Designing a nanobody against a RibD C-terminal domain protein

The target is a RibD C-terminal domain protein from Bacteroidales: MATVQILAFITLDGYLAHRTTFPDLWGHPEKYGITRIREDALSRLDPEVSFISLTEWKRGHSGVYLAEATPETLPFTDSLLRFRMADELVLYILPCFQGEGSRLFEGSPDPSTWKLAGTRCFRGDVCRLHYRRVPGG

The starting nanobody, numbered sequentially along its chain, is: QVQLQESGGGLVQAGGSLRLSCKASGIIFSKYLMTWYRQAPGKERELVALINSRGKSATVDSVKGRFTISRDNVQNTVYLEMNNLKPEDTAVYYCNARINLGRDQYWGQGTQVTVSS

Nothing here was measured, and all structures and effects on binding are a model's predictions.

Problem: The template, meaning the best design so far, is initially the starting nanobody. Is its S57Y, D104R variant predicted to bind worse?

Solution: No, it ranks better and becomes the template. Position 57 in CDR2 only grazes target Leu42 as either serine or tyrosine, and position 104 in CDR3 makes no lasting contact before or after. The contacts do not explain the gain.

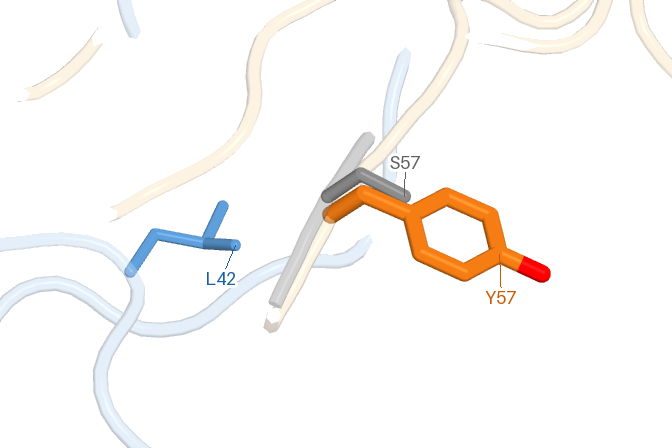
S57Y beside target Leu42, with the old side chain gray, the new one orange and target residues blue. Throughout, dashed lines are the polar contacts of just the one model drawn; the discussion ignores those that don't recur across predictions.

Problem: Do R54Y in CDR2 and L101H in CDR3 help or hurt predicted binding?

Solution: They hurt badly, and the template stays. Tyr54 still rests against target Glu39 but loses arginine's hydrogen bonds to the target backbone at Arg38 and Ala41. Leu101 lies against target Leu45, Trp57 and Tyr65, its backbone bonded to Ser43 and Asp46, whereas the more polar His101 touches only Arg44. Either loss could be responsible.

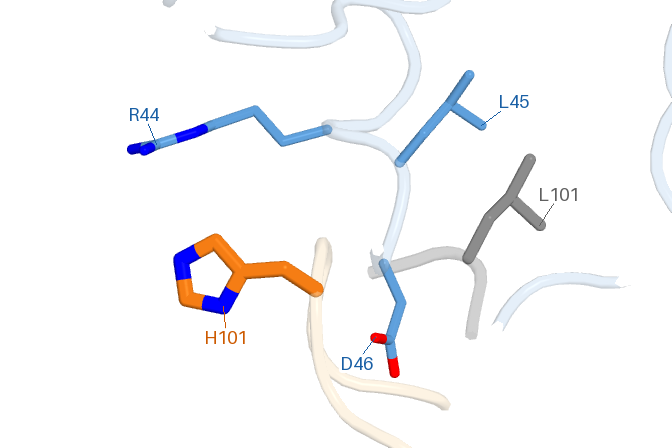
L101H near target Arg44, Leu45 and Asp46, with the old binder overlaid on the new pose.

Problem: Does K31R in CDR1, with N100D and L101F in CDR3, enhance predicted binding?

Solution: No, it greatly reduces it. In the template, Lys31 has no stable contact, Asn100 leans on target Arg44, and Leu101 occupies its hydrophobic patch. The variant cannot be placed reliably, so no single substitution can be blamed.

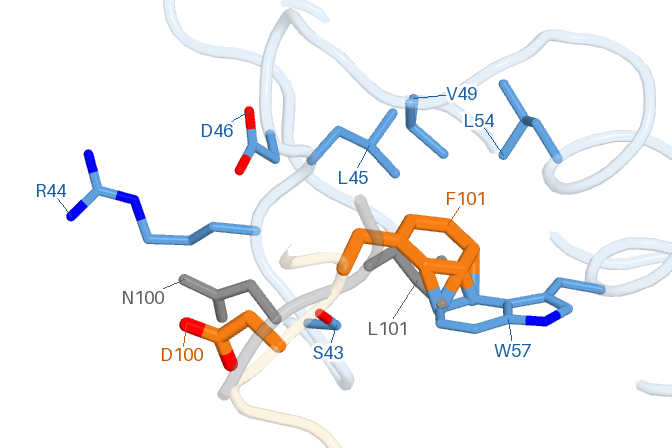
L101F and N100D near target Ser43 to Asp46, Val49 and Trp57.

Problem: Is the variant with N52V in CDR2 and L101W predicted to bind worse than the template?

Solution: Yes, far worse, with no dependable binding mode. Valine lacks the amide with which Asn52 bonds to the target backbone at Ala41 and Leu42, and tryptophan may be too bulky for leucine's site.

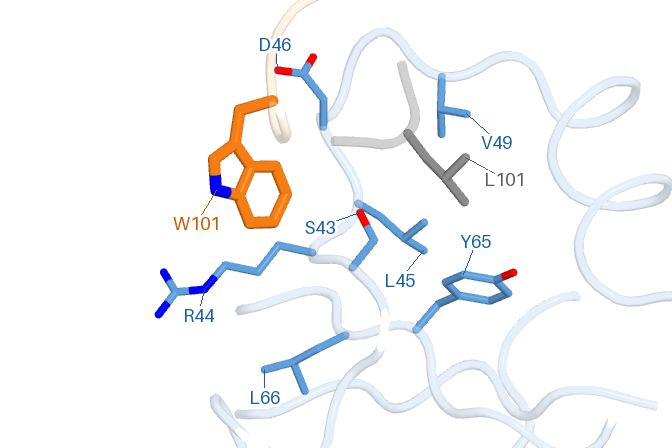
L101W near target Ser43 to Asp46 and Tyr65, with the variant overlaid on the earlier pose.

Problem: Do L50Y in CDR2 and L101Y help or hurt in the model?

Solution: They hurt severely, leaving the complex uncertain. Binder Leu50 sits against target Leu42, and Leu101 against target Leu45, Trp57 and Tyr65. Tyrosine adds bulk and a hydroxyl, which may suit one or both of these greasy sites poorly.

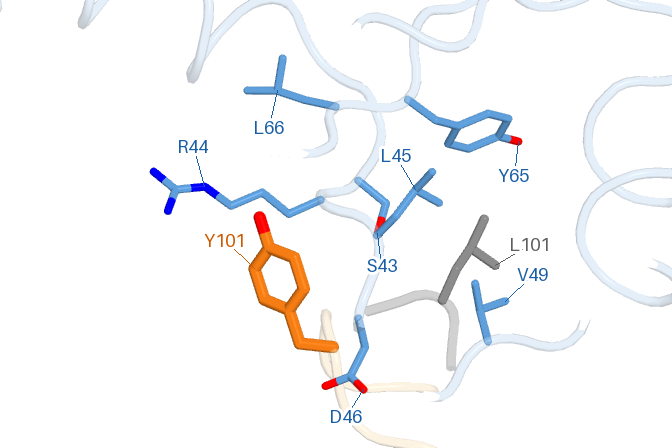
L101Y near target Ser43 to Asp46 and Tyr65, with the variant overlaid on the earlier pose.

Problem: Does the L50Q, R54L variant enhance predicted binding?

Solution: No, it sharply reduces it, and no reliable pose emerges. Glutamine brings a polar group to the contact with target Leu42, while leucine cannot supply Arg54's hydrogen bonds. Both are plausible mismatches.

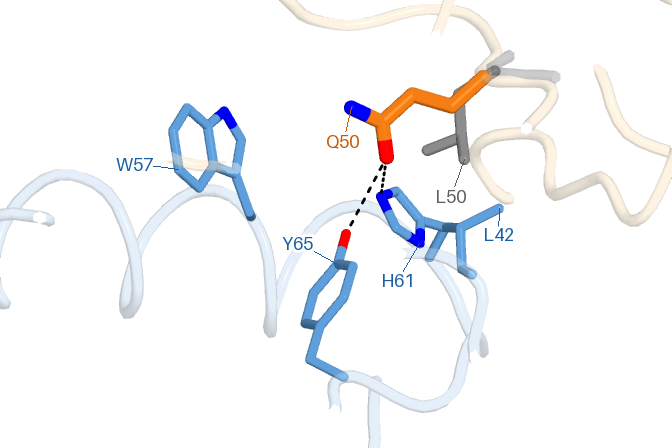
L50Q near target Leu42, Trp57, His61 and Tyr65.

Problem: Is the variant with T59I in CDR2 and N100E expected to bind worse than the template?

Solution: No, it ranks better, and both substitutions carry forward. Position 59 just brushes target Gly60 and His61 either way. Glu100 keeps asparagine's contact with target Arg44 and also reaches Asp46. Its negative charge may suit the arginine, though it is close to the like-charged aspartate. This step cannot assign the credit.

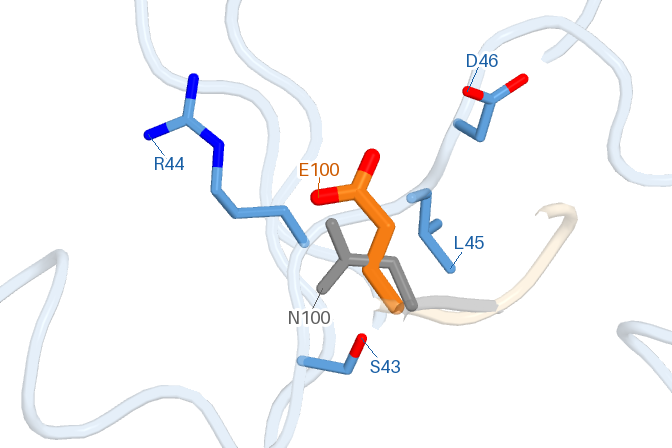
N100E beside target Ser43, Arg44, Leu45 and Asp46.

Problem: Do L50V and R54T help or hurt predicted binding?

Solution: They hurt, and the template stays. Val50 retains the contact with target Leu42 and adds Trp57. Short Thr54, however, makes no lasting contact, whereas Arg54 bonds to the target backbone at Arg38, Glu39 and Ala41. That loss is the likelier cause.

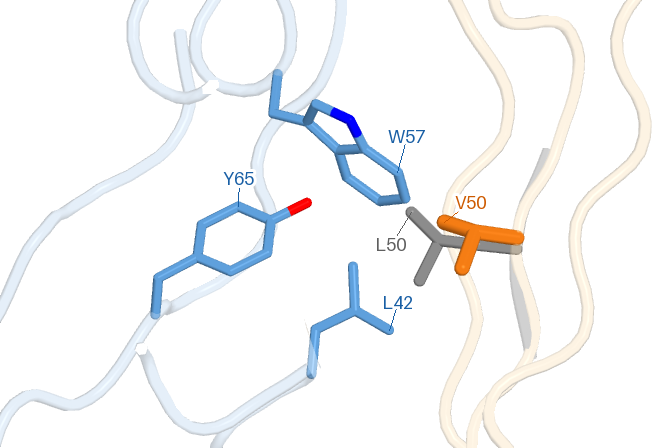
L50V near target Leu42, Trp57 and Tyr65.

Problem: Does L33I in CDR1, with I99V and L101F in CDR3, enhance predicted binding?

Solution: Yes, it does, and this variant becomes the template. Position 33 still only skims target Leu42 and Ser43, and position 99 still has no steady partner. Phe101 gives up leucine's backbone bonds and its contacts with target Trp57 and Tyr65, lying instead along Arg44, Leu45 and Asp46.

The binder's framework also engages: Tyr37 meets target Glu56, Arg45 forms a salt bridge with it, and Leu47 meets target Trp57. Binder Glu100 no longer crowds target Asp46. The gain may come from this overall resettling. L101F also appears in the rejected third step, so its value probably depends on the accompanying residues.

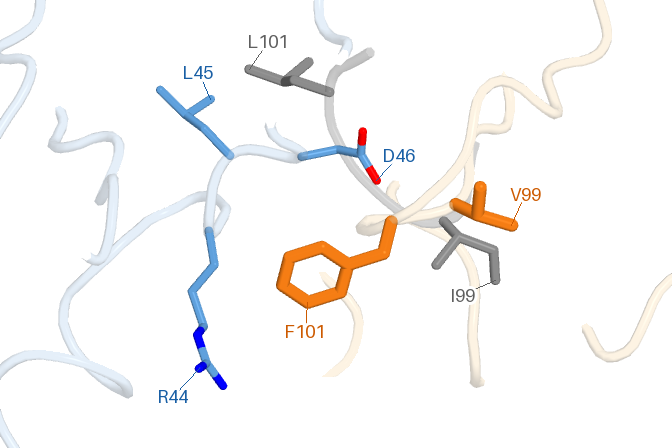
L101F and I99V near target Arg44, Leu45 and Asp46, with the old binder overlaid on the new pose.

Problem: Is the variant with R54Y, plus R98K and G102T in CDR3, predicted to bind worse than the template?

Solution: Yes, much worse, and its placement is uncertain. Arg54's hydrogen bonds are again at stake. So are binder Arg98's bond to target Ser43 and its contact with Trp57, and binder Gly102's backbone bond to target Asp46. Their shares cannot be separated.

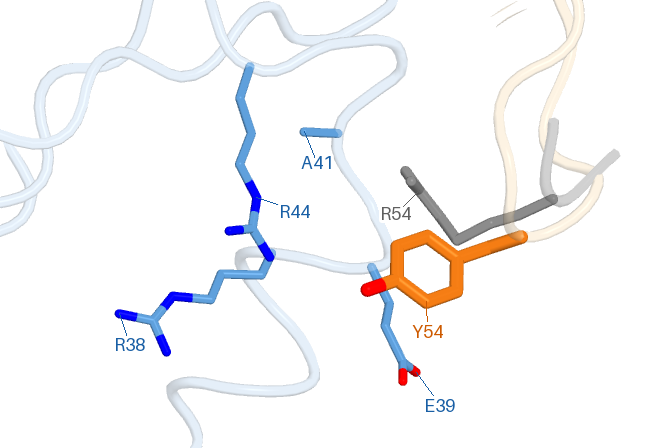
R54Y near target Arg38, Glu39, Ala41 and Arg44.

Problem: Do the reversions I59T and F101L help or hurt in the model?

Solution: They hurt greatly. Position 59 remains marginal, and Leu101 recovers its former contacts. But binder Tyr37 leaves target Glu56, Leu47 leaves Trp57, and Arg98 loses its bond to Ser43, while binder Glu100 again approaches target Asp46. This suggests that phenylalanine supports the newer arrangement, although I59T may also contribute.

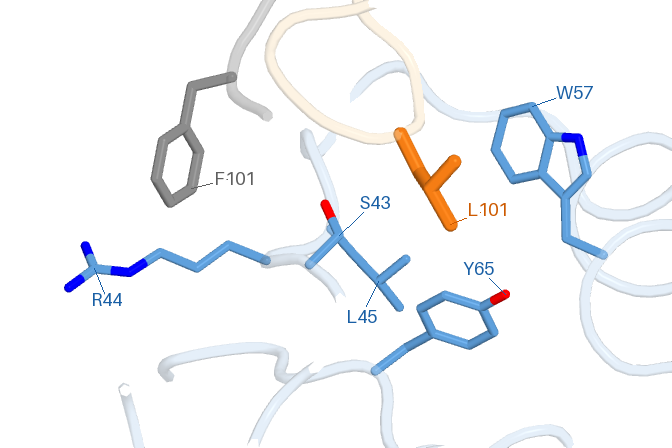
F101L near target Ser43 to Leu45, Trp57 and Tyr65, with the old binder overlaid on the new pose.

Problem: Does K56F in CDR2, with F101A, enhance predicted binding?

Solution: No, it reduces it drastically, with no trustworthy pose. Phenylalanine cannot replace Lys56's salt bridge to target Asp40, and alanine offers little of the surface that Phe101 lays along target Arg44 to Asp46.

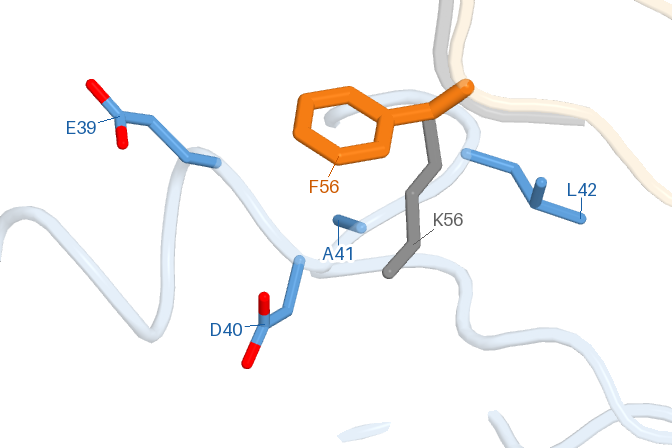
K56F near target Glu39 to Leu42, with the variant overlaid on the earlier pose.

Problem: Is the E100S, G102F variant expected to bind worse than the template?

Solution: Yes, far worse, and the model cannot settle on a complex. Glu100 lies against target Ser43 and Arg44 and bonds to the latter's backbone, which serine may be too short to do. A large ring replacing Gly102 may also disturb the backbone's approach to target Asp46.

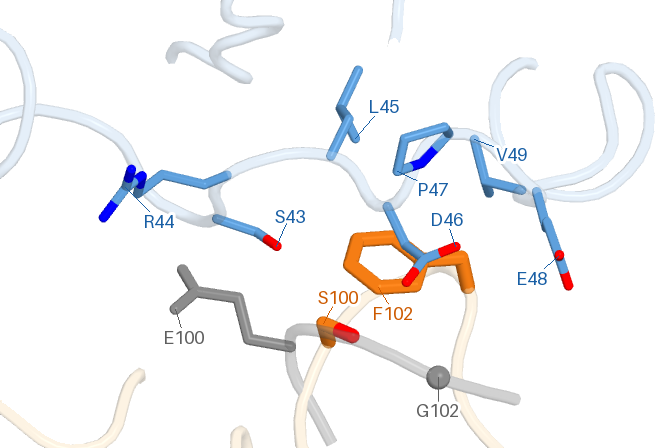
G102F and E100S near target Ser43 to Val49, with the variant overlaid on the earlier pose.

Problem: Do K56E and G102R help or hurt predicted binding?

Solution: They hurt heavily, leaving no credible pose. Glutamate would turn Lys56's attraction to target Asp40 into repulsion. Arginine might seem a match for target Asp46, but Gly102 bonds through its backbone, and there may be no room for a side chain.

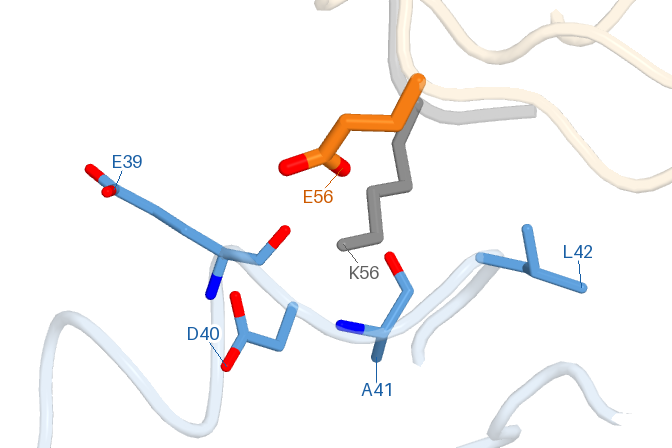
K56E near target Glu39 to Leu42, with the variant overlaid on the earlier pose.

Problem: Does the R54N, E100Y variant enhance predicted binding?

Solution: No, it strongly reduces it. Asn54 only grazes target Glu39, apparently too short for arginine's hydrogen bonds. Tyr100 touches target Arg44 but loses glutamate's bond to its backbone. Binder Phe101 gains backbone bonds, yet the framework's hold on target Glu56 disappears.

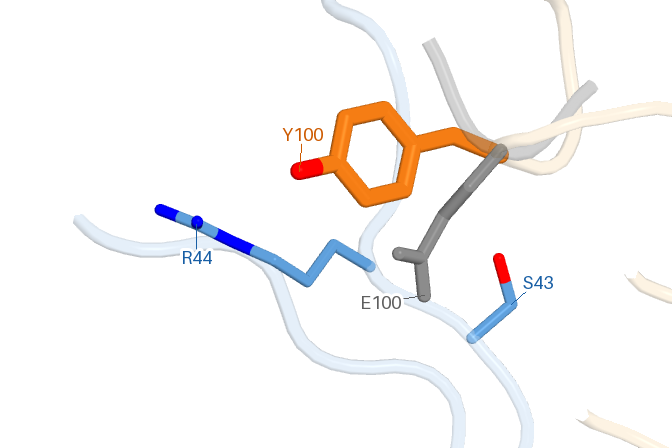
E100Y beside target Ser43 and Arg44.

Problem: Is the Y57S, E100D variant predicted to bind worse than the template?

Solution: Yes, far worse. Position 57 remains peripheral. Asp100 keeps the charge but only brushes the target loop, losing the bond to Arg44's backbone. The binder's Lys56 salt bridge and Arg98 hydrogen bond also vanish. Reach seems to matter at position 100, though Y57S may share the blame.

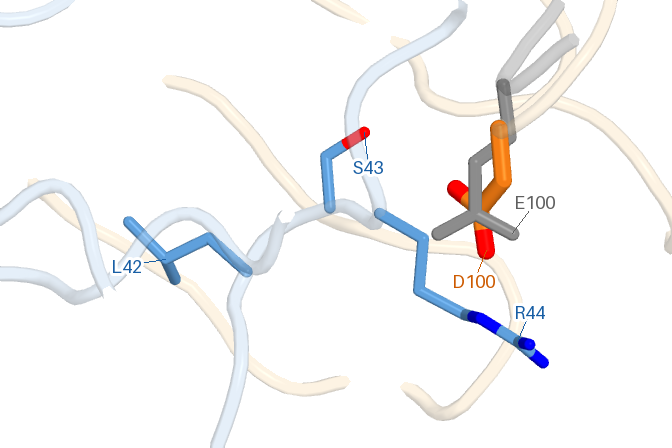
E100D beside target Leu42, Ser43 and Arg44.

Problem: Do R98P and F101V help or hurt in the model?

Solution: They hurt considerably. Pro98 still touches target Trp57 but cannot make arginine's bond to Ser43. Val101 takes up leucine-like contacts with target Leu45, Trp57 and Tyr65, while binder Tyr37 leaves target Glu56 and the Lys56 salt bridge breaks. Local gains apparently do not offset losses elsewhere.

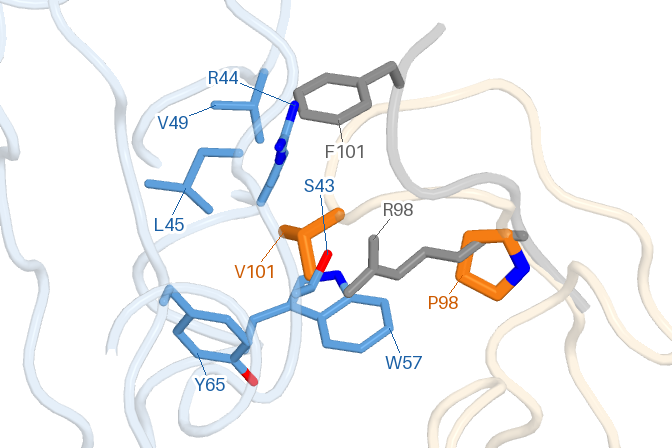
F101V and R98P near target Ser43 to Leu45, Trp57 and Tyr65, with the old binder overlaid on the new pose.

Problem: Does the L50H, N52M variant enhance predicted binding?

Solution: No, it greatly reduces it, and the pose is unresolved. Histidine makes the contact with target Leu42 more polar, and methionine cannot reproduce Asn52's hydrogen bonds to the target backbone. Either could account for the result.

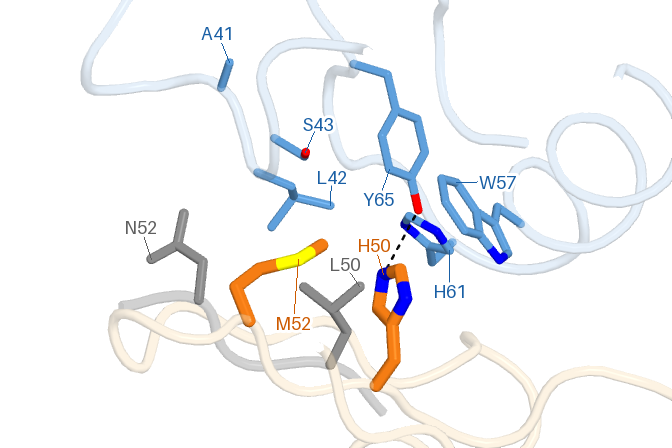
N52M and L50H near target Ala41 to Ser43, Trp57, His61 and Tyr65.

The best design overall comes from the ninth step and carries L33I, S57Y, T59I, I99V, N100E, L101F and D104R. It is predicted to bind far better than the starting nanobody, with a confidently modelled interface.

Its sequence is: QVQLQESGGGLVQAGGSLRLSCKASGIIFSKYIMTWYRQAPGKERELVALINSRGKYAIVDSVKGRFTISRDNVQNTVYLEMNNLKPEDTAVYYCNARVEFGRRQYWGQGTQVTVSS

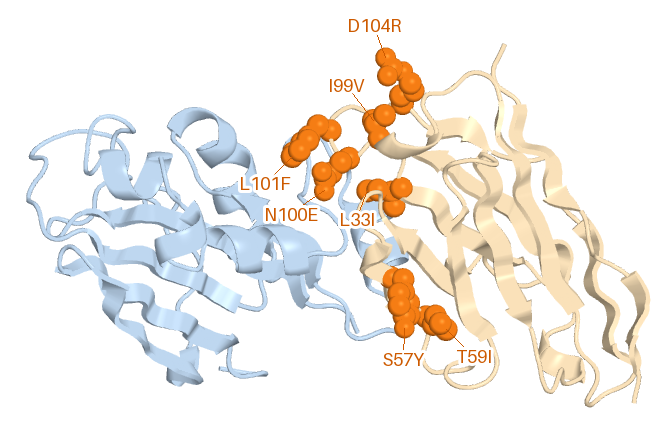
The final complex, with the target pale blue, the binder pale orange and the side chains that differ from the start as orange spheres.

Since every step changes several residues, this target's preferences are inferences. In CDR2, the predictions favor long Arg54 and the amide of Asn52 for bonding to the target backbone from Arg38 to Leu42, positive Lys56 opposite target Asp40, and aliphatic Leu50 against target Leu42. In CDR3, they favor Arg98 at target Ser43 and Trp57, Glu100 reaching target Arg44, Phe101 in combination with that glutamate, and tiny Gly102 beside target Asp46. The framework completes the interface, with binder Tyr37, Arg45 and Leu47 at target Glu56 and Trp57, and binder Val60 and Asp61 at target Gly60.

The predictions argue against replacing the binder's Arg54 or Asn52, removing the positive charge at 56, putting polar or aromatic groups at 50, shortening Glu100, shrinking Phe101 or adding a side chain at 102. They favor keeping these contacts together over gaining new ones at a single position.